Engineer: How does a nanobody grip a surface where greasy side chains and exposed backbone lie among charged residues? The target is ribosomal protein bL12 from Vesicomyosocius okutanii.

Target sequence: MAKLTNEDILNAIADMSVIDVVELVSAMEEKFGVSATAVTPVAVVADVDNTVVEKDEFDIMLTSFGEKKVAVIKAVRSITGLGLKESKDMVESAPVVIKESASKIEAEDIERQLKEVGASVELK

Starting nanobody: QVQLVESGGGLVQAGGSLRLSCAASESLSNFLQVGWFRQAPGPEREFVATILLRKDDEYYRNSVKGRFTISRDNAKNTVYLQMNNMKPEDTAVYYCAAIEKDDGGDYYIFSYWGQGTQVTVSS

Predicted complex (target, then binder):
């Protein structure tokens, strides 16, 4: 009554090529009805780039309203909730710091919206 | 209440120089930004020069670059505009304006304005 030991299995696998191992894995998937990839960890590529504290607070500078002043005023009103007069005053005063200490996500969102309507923006 | 007082305006011949002063009633450390604007005969006020007081970043209207210089003196709570090689098109009322750090909102505008000083450039 011969049972395969773990050592017998290891010896057989040690003699196999990479291609043979790949085929064995495929056969196991078919036999067991599962994907072997279901058990792979998320291989965190372990390059922990502790890119550290990227600056996480930004001052938002409207540097120019460009060619579409009215569109920029409307975008500023939408972004800031300021009234029409205050929004117009802000846009006409460029270059102007419009917000201090915004989060990266907020600052990039505001930058994108203003650039989309033709304004120039800097994050500082 | 913050007050800004401009001085140094007047009549100058083309090619001449003037220095404008903007004296603040508070320390300049209370401001994010101080700028100079001008209003020529006609309807629109236009940007001239501005300084971001935390990092001393300076911005200029293209037509004045190389001729005008903004600077500050923290001890005197004063921002200056040195205007060299002046041209008749520089004739305007010049205004100083400021953004205070605790302006009462999440978004900043120029909330404090001086009374203006007349600058006239004769040809």
């Amino acid at each position: 009554m011969a049972k395969l030991t773990n050592e017998d299995i290891l010896n057989a696998i040690a003699d196999m090529s990479v291609i043979d191992v790949v085929e064995l894995v495929s056969a196991m998937e078919e036999k067991f009805g599962v994907s072997a990839t279901a058990v792979t960890p998320v291989a965190v590529v372990a390059d922990v780039d502790n890119t550290v504290v990227e600056k996480d607070e930004f001052d938002i500078m409207l540097t120019s309203f460009g060619e579409k002043k009215v569109a920029v005023i409307k975008a500023v009103r939408s972004i800031t909730g300021l009234g029409l007069k205050e929004s117009k005053d802000m846009v006409e005063s460029a270059p102007v710091v419009i917000k201090e200490s915004a989060s990266k996500i907020e600052a990039e969102d505001i930058e994108r919206q203003l650039k989309e309507v033709g304004a120039s923006v800097e994050l500082k | 209440q913050v007050q800004l007082v401009e001085s140094g305006g007047g009549l100058v011949q083309a090619g001449g120089s003037l220095r404008l002063s903007c004296a603040a009633s508070e320390s300049l450390s209370n401001f994010l930004q101080v700028g100079w604007f001008r209003q020529a005969p006609g309807p629109e006020r236009e940007f001239v020069a501005t300084i971001l007081l935390r990092k001393d970043d300076e911005y200029y209207r293209n037509s004045v670059k190389g001729r005008f210089t903004i600077s500050r003196d923290n001890a005197k709570n004063t921002v200056y505009l040195q205007m060299n090689n002046m041209k008749p098109e520089d004739t305007a009322v010049y205004y100083c304006a400021a953004i205070e750090k605790d302006d009462g909102g999440d978004y900043y505008i120029f909330s404090y304005w001086g009374q203006g000083t007349q600058v006239t450039v004769s040809s």

Analyst: It has to reconcile packing, hydrogen bonding and charge. Every structure and outcome here is computed, reflecting a model's assessment of the interface rather than a measurement. Numbering is sequential along each chain, without an antibody scheme.

Engineer: Binder Y59 in CDR2 packs against target M61 and P95 and hydrogen-bonds to E122 and K124. In CDR3, Y107 touches target T80 and K99, and I109 touches M90. Does Y59W/Y107N/I109T reduce affinity?

Analyst: Yes, predicted affinity falls sharply, and no reliable pose emerges. Losing a hydroxyl and shrinking two packing side chains could each contribute.

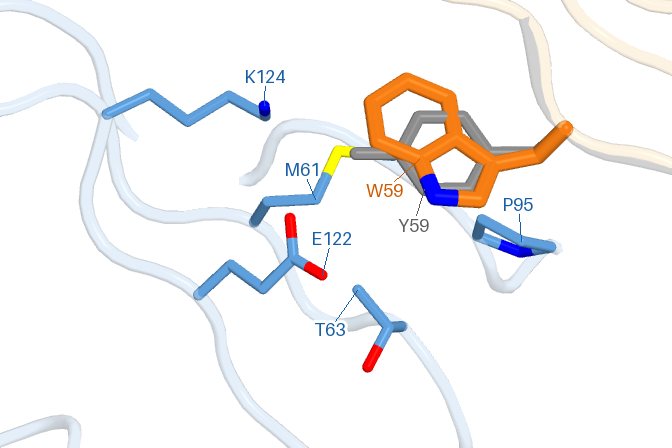
Y59W overlaid on the earlier pose near M61, P95, E122 and K124, with the old side chain gray, the new orange and target residues blue. Dashes in these pictures mark polar contacts in a single prediction; a bond that most other predictions lack is treated as absent in the text.

Engineer: L32 in CDR1 rests against target V97 and E100. Would L32I be a step backward?

Analyst: No, a predicted step forward, and it becomes the working design. Isoleucine keeps both contacts, while binder E44 gains a salt bridge to target K69 and Y108 reaches V97. Its earlier branch point may subtly reseat the loop.

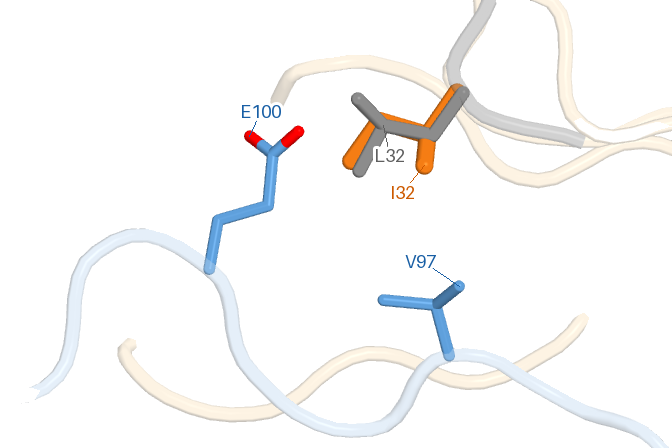
L32I beside target V97 and E100.

Engineer: Can I order Y59S/I99L/Y107E without losing binding? It replaces both those tyrosines, plus CDR3's I99, which grazes target V96 and V97.

Analyst: No, predicted binding drops steeply, with no credible pose. Removing two aromatic rings probably costs too much packing.

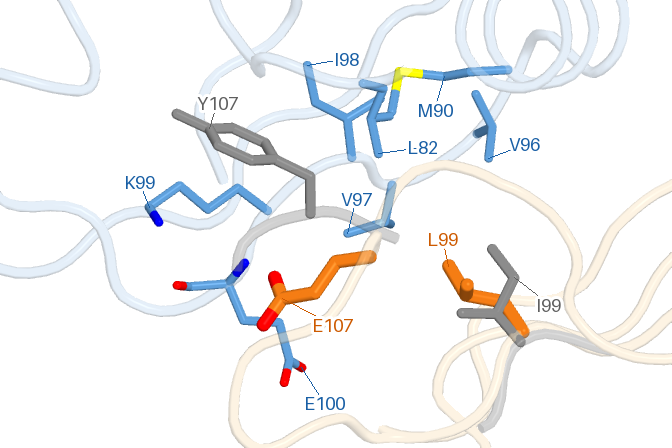
Y107E and I99L overlaid on the earlier pose near target M90, V96, V97 and K99.

Engineer: Q33 in CDR1 hydrogen-bonds to the backbone of target P95 and V97. Does Q33I leave binding intact?

Analyst: No, it severely impairs predicted binding, and placement becomes uncertain. Isoleucine's side chain cannot form those bonds, which likely explains the loss.

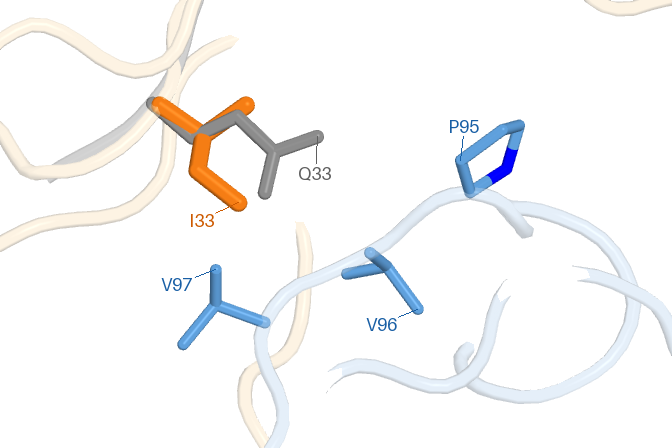
Q33I overlaid on the earlier pose near target P95, V96 and V97.

Engineer: L52 in CDR2 touches target M61, V97 and K124, while binder K55 and K101 lack steady partners. Does L52V/K55R/K101R reduce affinity?

Analyst: No, predicted affinity increases, so all three carry forward. V52 keeps M61 and V97, R55 forms a salt bridge with target D59, and R101 forms one with target E100. Arginine's reach plausibly outweighs a few lost contacts, including Y59's bond to K124.

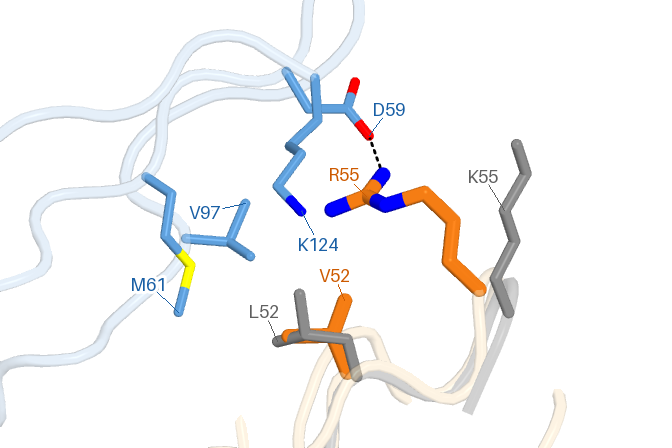
L52V and K55R among target D59, M61, V97 and K124.

Engineer: Would Q33W/R55H/D106W be a step backward? Q33 holds the target backbone, R55 pairs with target D59, and D106's backbone bonds to target K99.

Analyst: Yes, modelled binding worsens greatly, without a dependable pose. Losing the glutamine is a suspect, though three changes confound it.

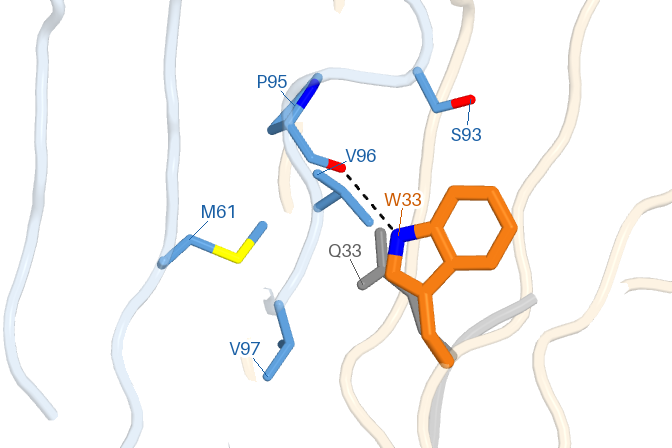
Q33W near target P95, V96 and V97.

Engineer: Y108 in CDR3 pairs backbones with target I98 and packs along I98, K99 and E100. Can I safely order R55L/I99L/Y108H, also replacing the D59 partner and the lightly touching I99?

Analyst: No, binding is expected to drop. L99 packs against target V96 and V97, and H108 keeps the backbone bond. However, Y108's packing, the D59 salt bridge and D106's bond vanish, probably outweighing that gain.

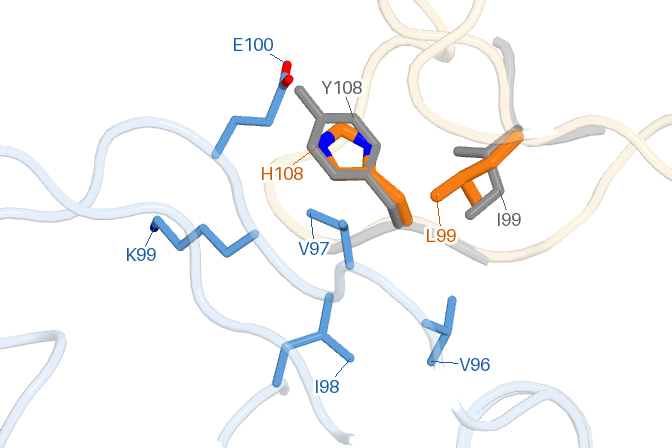
Y108H and I99L along target V96 through E100.

Engineer: Does I32V/Y59F/I99L leave binding intact? I32 meets target V97 and E100, Y59 bonds to E122, and I99 brushes V96 and V97.

Analyst: No, predicted binding suffers badly. V32 and F59 retain their packing, but phenylalanine lacks the hydroxyl for E122. D106's bond disappears again, so L99 may also be disturbing CDR3.

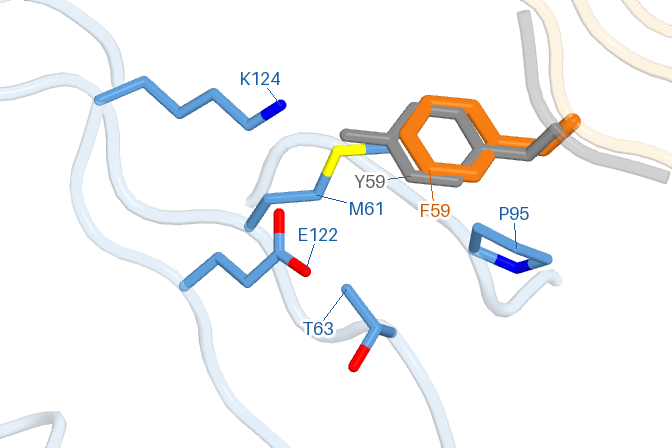
Y59F near target M61, P95, E122 and K124.

Engineer: R54 in CDR2 pairs with target D59, Y59 covers M61 and P95, and F110 in CDR3 touches S93 and V96. Does R54Y/Y59R/F110S reduce affinity?

Analyst: Yes, drastically in the prediction, with no trustworthy pose. Giving up a salt bridge and two packing rings is the likely cause.

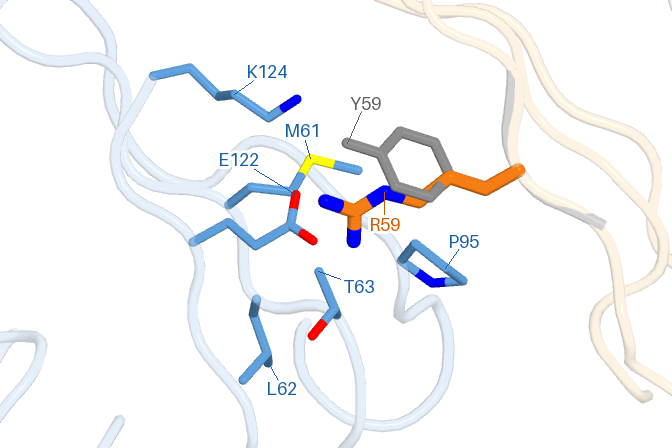
Y59R overlaid on the earlier pose near target M61, P95 and E122.

Engineer: Would R55N/Y108R/F110G be a step backward? The old residues meet target D59, the I98 to E100 stretch, and S93 and V96, respectively.

Analyst: Yes, a large predicted one, and docking is unresolved. Glycine offers V96 no side chain, and arginine may clash in charge with target K99.

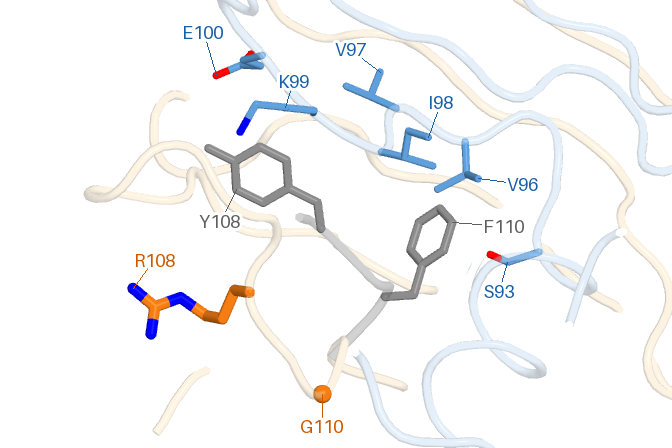
Y108R and F110G overlaid on the earlier pose near target S93, V96 and K99.

Engineer: V52 touches target M61 and V97, D57 pairs with K124, and Y108 lies along I98. Can I order V52F/D57T/Y108F without worry?

Analyst: No, computed binding plunges, leaving no convincing pose. Phenylalanine may crowd position 52, and threonine forfeits the salt bridge.

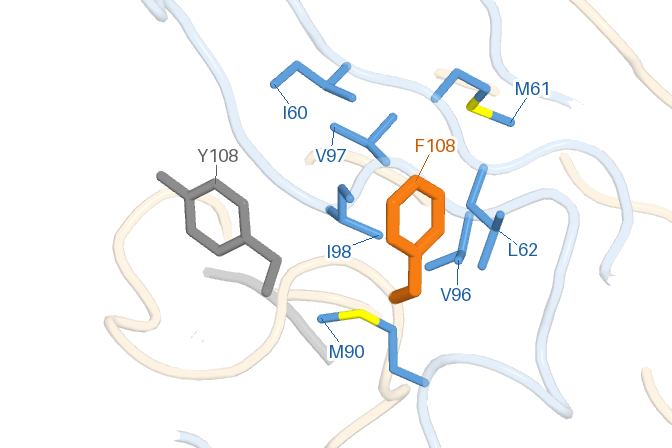
Y108F overlaid on the earlier pose near target V96, V97 and I98.

Engineer: I32 sits against target V97 and E100. Does reverting it, I32L, leave binding intact?

Analyst: No, predicted binding collapses and the pose becomes unreliable. The contacts don't explain such a large effect, since leucine originally touched the same residues. The preference may depend on the changes adopted since.

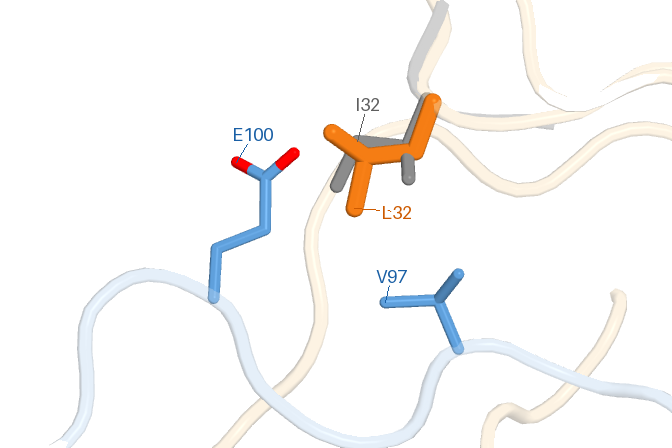
I32L overlaid on the earlier pose near target V97 and E100.

Engineer: Q33 bonds to the target backbone, T50 in CDR2 skims target P95, and I109 contacts M90. Does Q33W/T50L/I109H reduce affinity?

Analyst: Yes, predicted affinity falls heavily, with no settled pose. That fits a need for glutamine's amide, without isolating it.

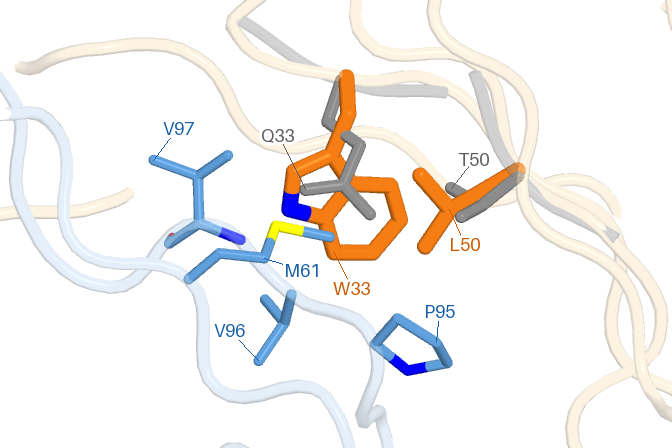
Q33W and T50L overlaid on the earlier pose near target M61, P95 and V97.

Engineer: Would Q33Y/Y59W/I99Y be a step backward? Q33 and Y59 both meet target P95, and I99 lies near V96 and V97.

Analyst: Yes, modelled binding is far worse, and the arrangement is uncertain. Three larger side chains may overcrowd this patch while removing its hydrogen bonds.

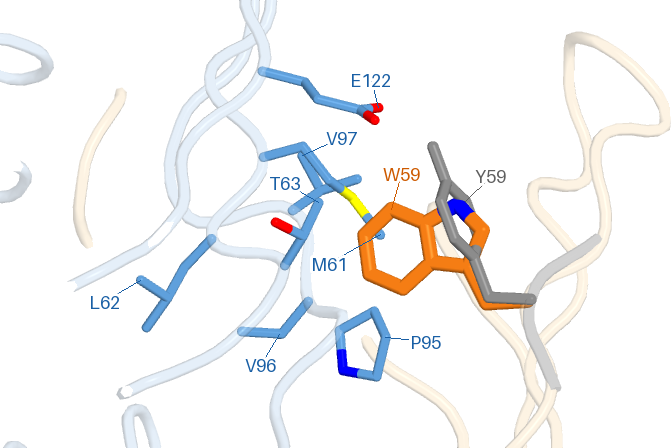
Y59W overlaid on the earlier pose near target M61, P95 and E122.

Engineer: Binder E100, G104 and G105 in CDR3 have no steady target contacts. Can I order E100L/G104R/G105R without losing binding?

Analyst: Yes, binding is predicted to improve, making this the working design. The new residues have no steady partners either, so contacts don't explain it. Added positive charge might suit the acidic target, or replacing glycines might stiffen the loop.

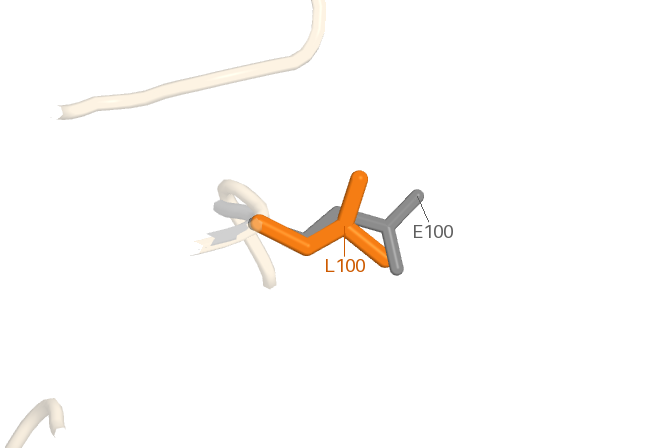
E100L, with no target residue close enough to draw.

Engineer: F31 in CDR1 lacks a steady partner, R55 meets target D59 and K124, and I109 touches E86 and M90. Does F31L/R55Y/I109Y leave binding intact?

Analyst: Yes, and predicted binding improves, so these carry forward. L31 still has no steady contact. Y55 trades the D59 salt bridge for a hydrogen bond, Y109 extends to target L82, and Y59 regains its bond to K124. Broader packing with polar bonding preserved may account for the gain.

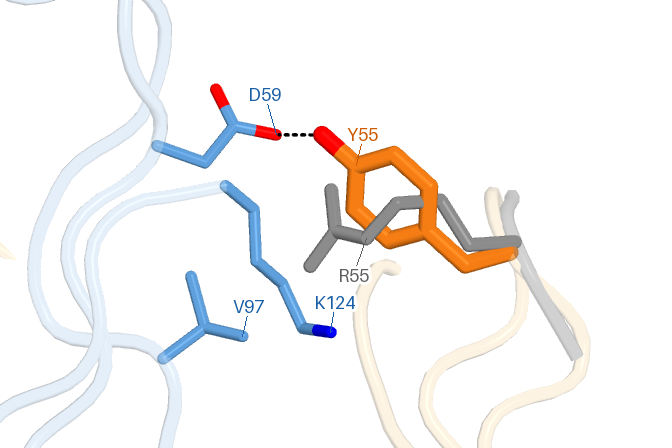
R55Y beside target D59, V97 and K124.

Engineer: T50 skims target P95, Y59 packs there and bonds to E122 and K124, and F110 touches S93 and V96. Does T50P/Y59T/F110W reduce affinity?

Analyst: Yes, predicted affinity decreases greatly. W110 adds target D89 and M90 and bonds to S93, but P50 makes only light contact, T59 has no steady partner, and binder F47 leaves P95. The tryptophan apparently cannot make up for that.

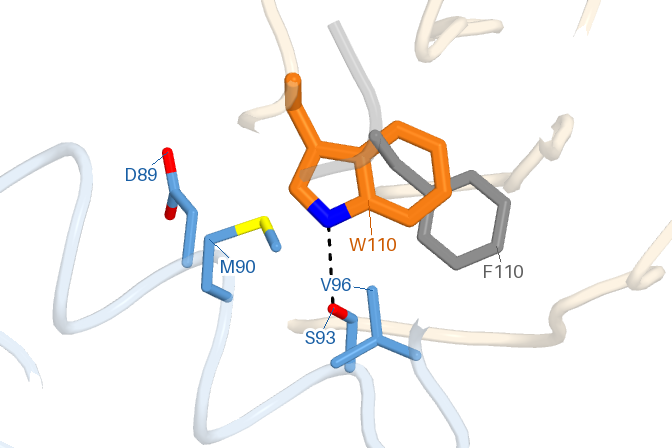
F110W among target D89, M90, S93 and V96.

Engineer: Which design comes out best, and what does this target want?

Analyst: The working design that adopted F31L/R55Y/I109Y, with a confident modelled interface and far better predicted binding than the start.

Final nanobody: QVQLVESGGGLVQAGGSLRLSCAASESLSNLIQVGWFRQAPGPEREFVATIVLRYDDEYYRNSVKGRFTISRDNAKNTVYLQMNNMKPEDTAVYYCAAILRDDRRDYYYFSYWGQGTQVTVSS

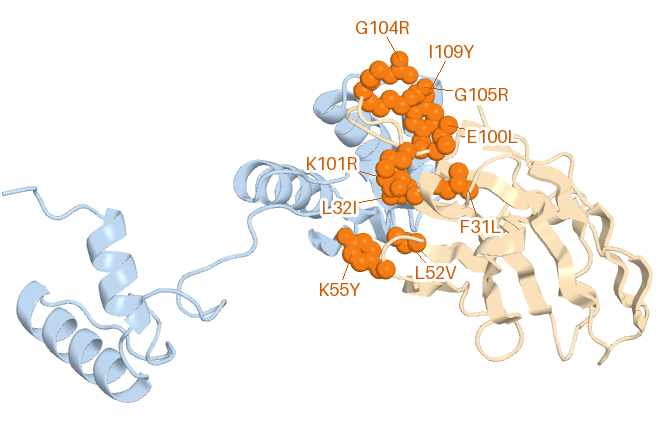
The final complex, with the target pale blue, the binder pale orange and side chains differing from the start as orange spheres.

Analyst: The predictions favor a binder built around the target's P95 to E100 stretch, with glutamine at binder 33 bonding to its backbone, isoleucine at 32 against V97, and Y108 pairing with I98. Those first two preferences rest on single changes, while the others come from combinations and contacts.

They also favor tyrosine at 59, joining M61 and P95 packing to E122 and K124 hydrogen bonds, a compact hydrophobe at 52, and aromatics from 107 to 110 covering target T80, L82, M90 and V96. Around that core, binder R54 and R101 answer target D59 and E100, binder D57 answers K124, and position 55 suits a long side chain that bonds to D59. Avoid hydrophobic or bulky replacements for Q33, leucine at 32 or 99, losing Y59, and stripping the CDR3 rings.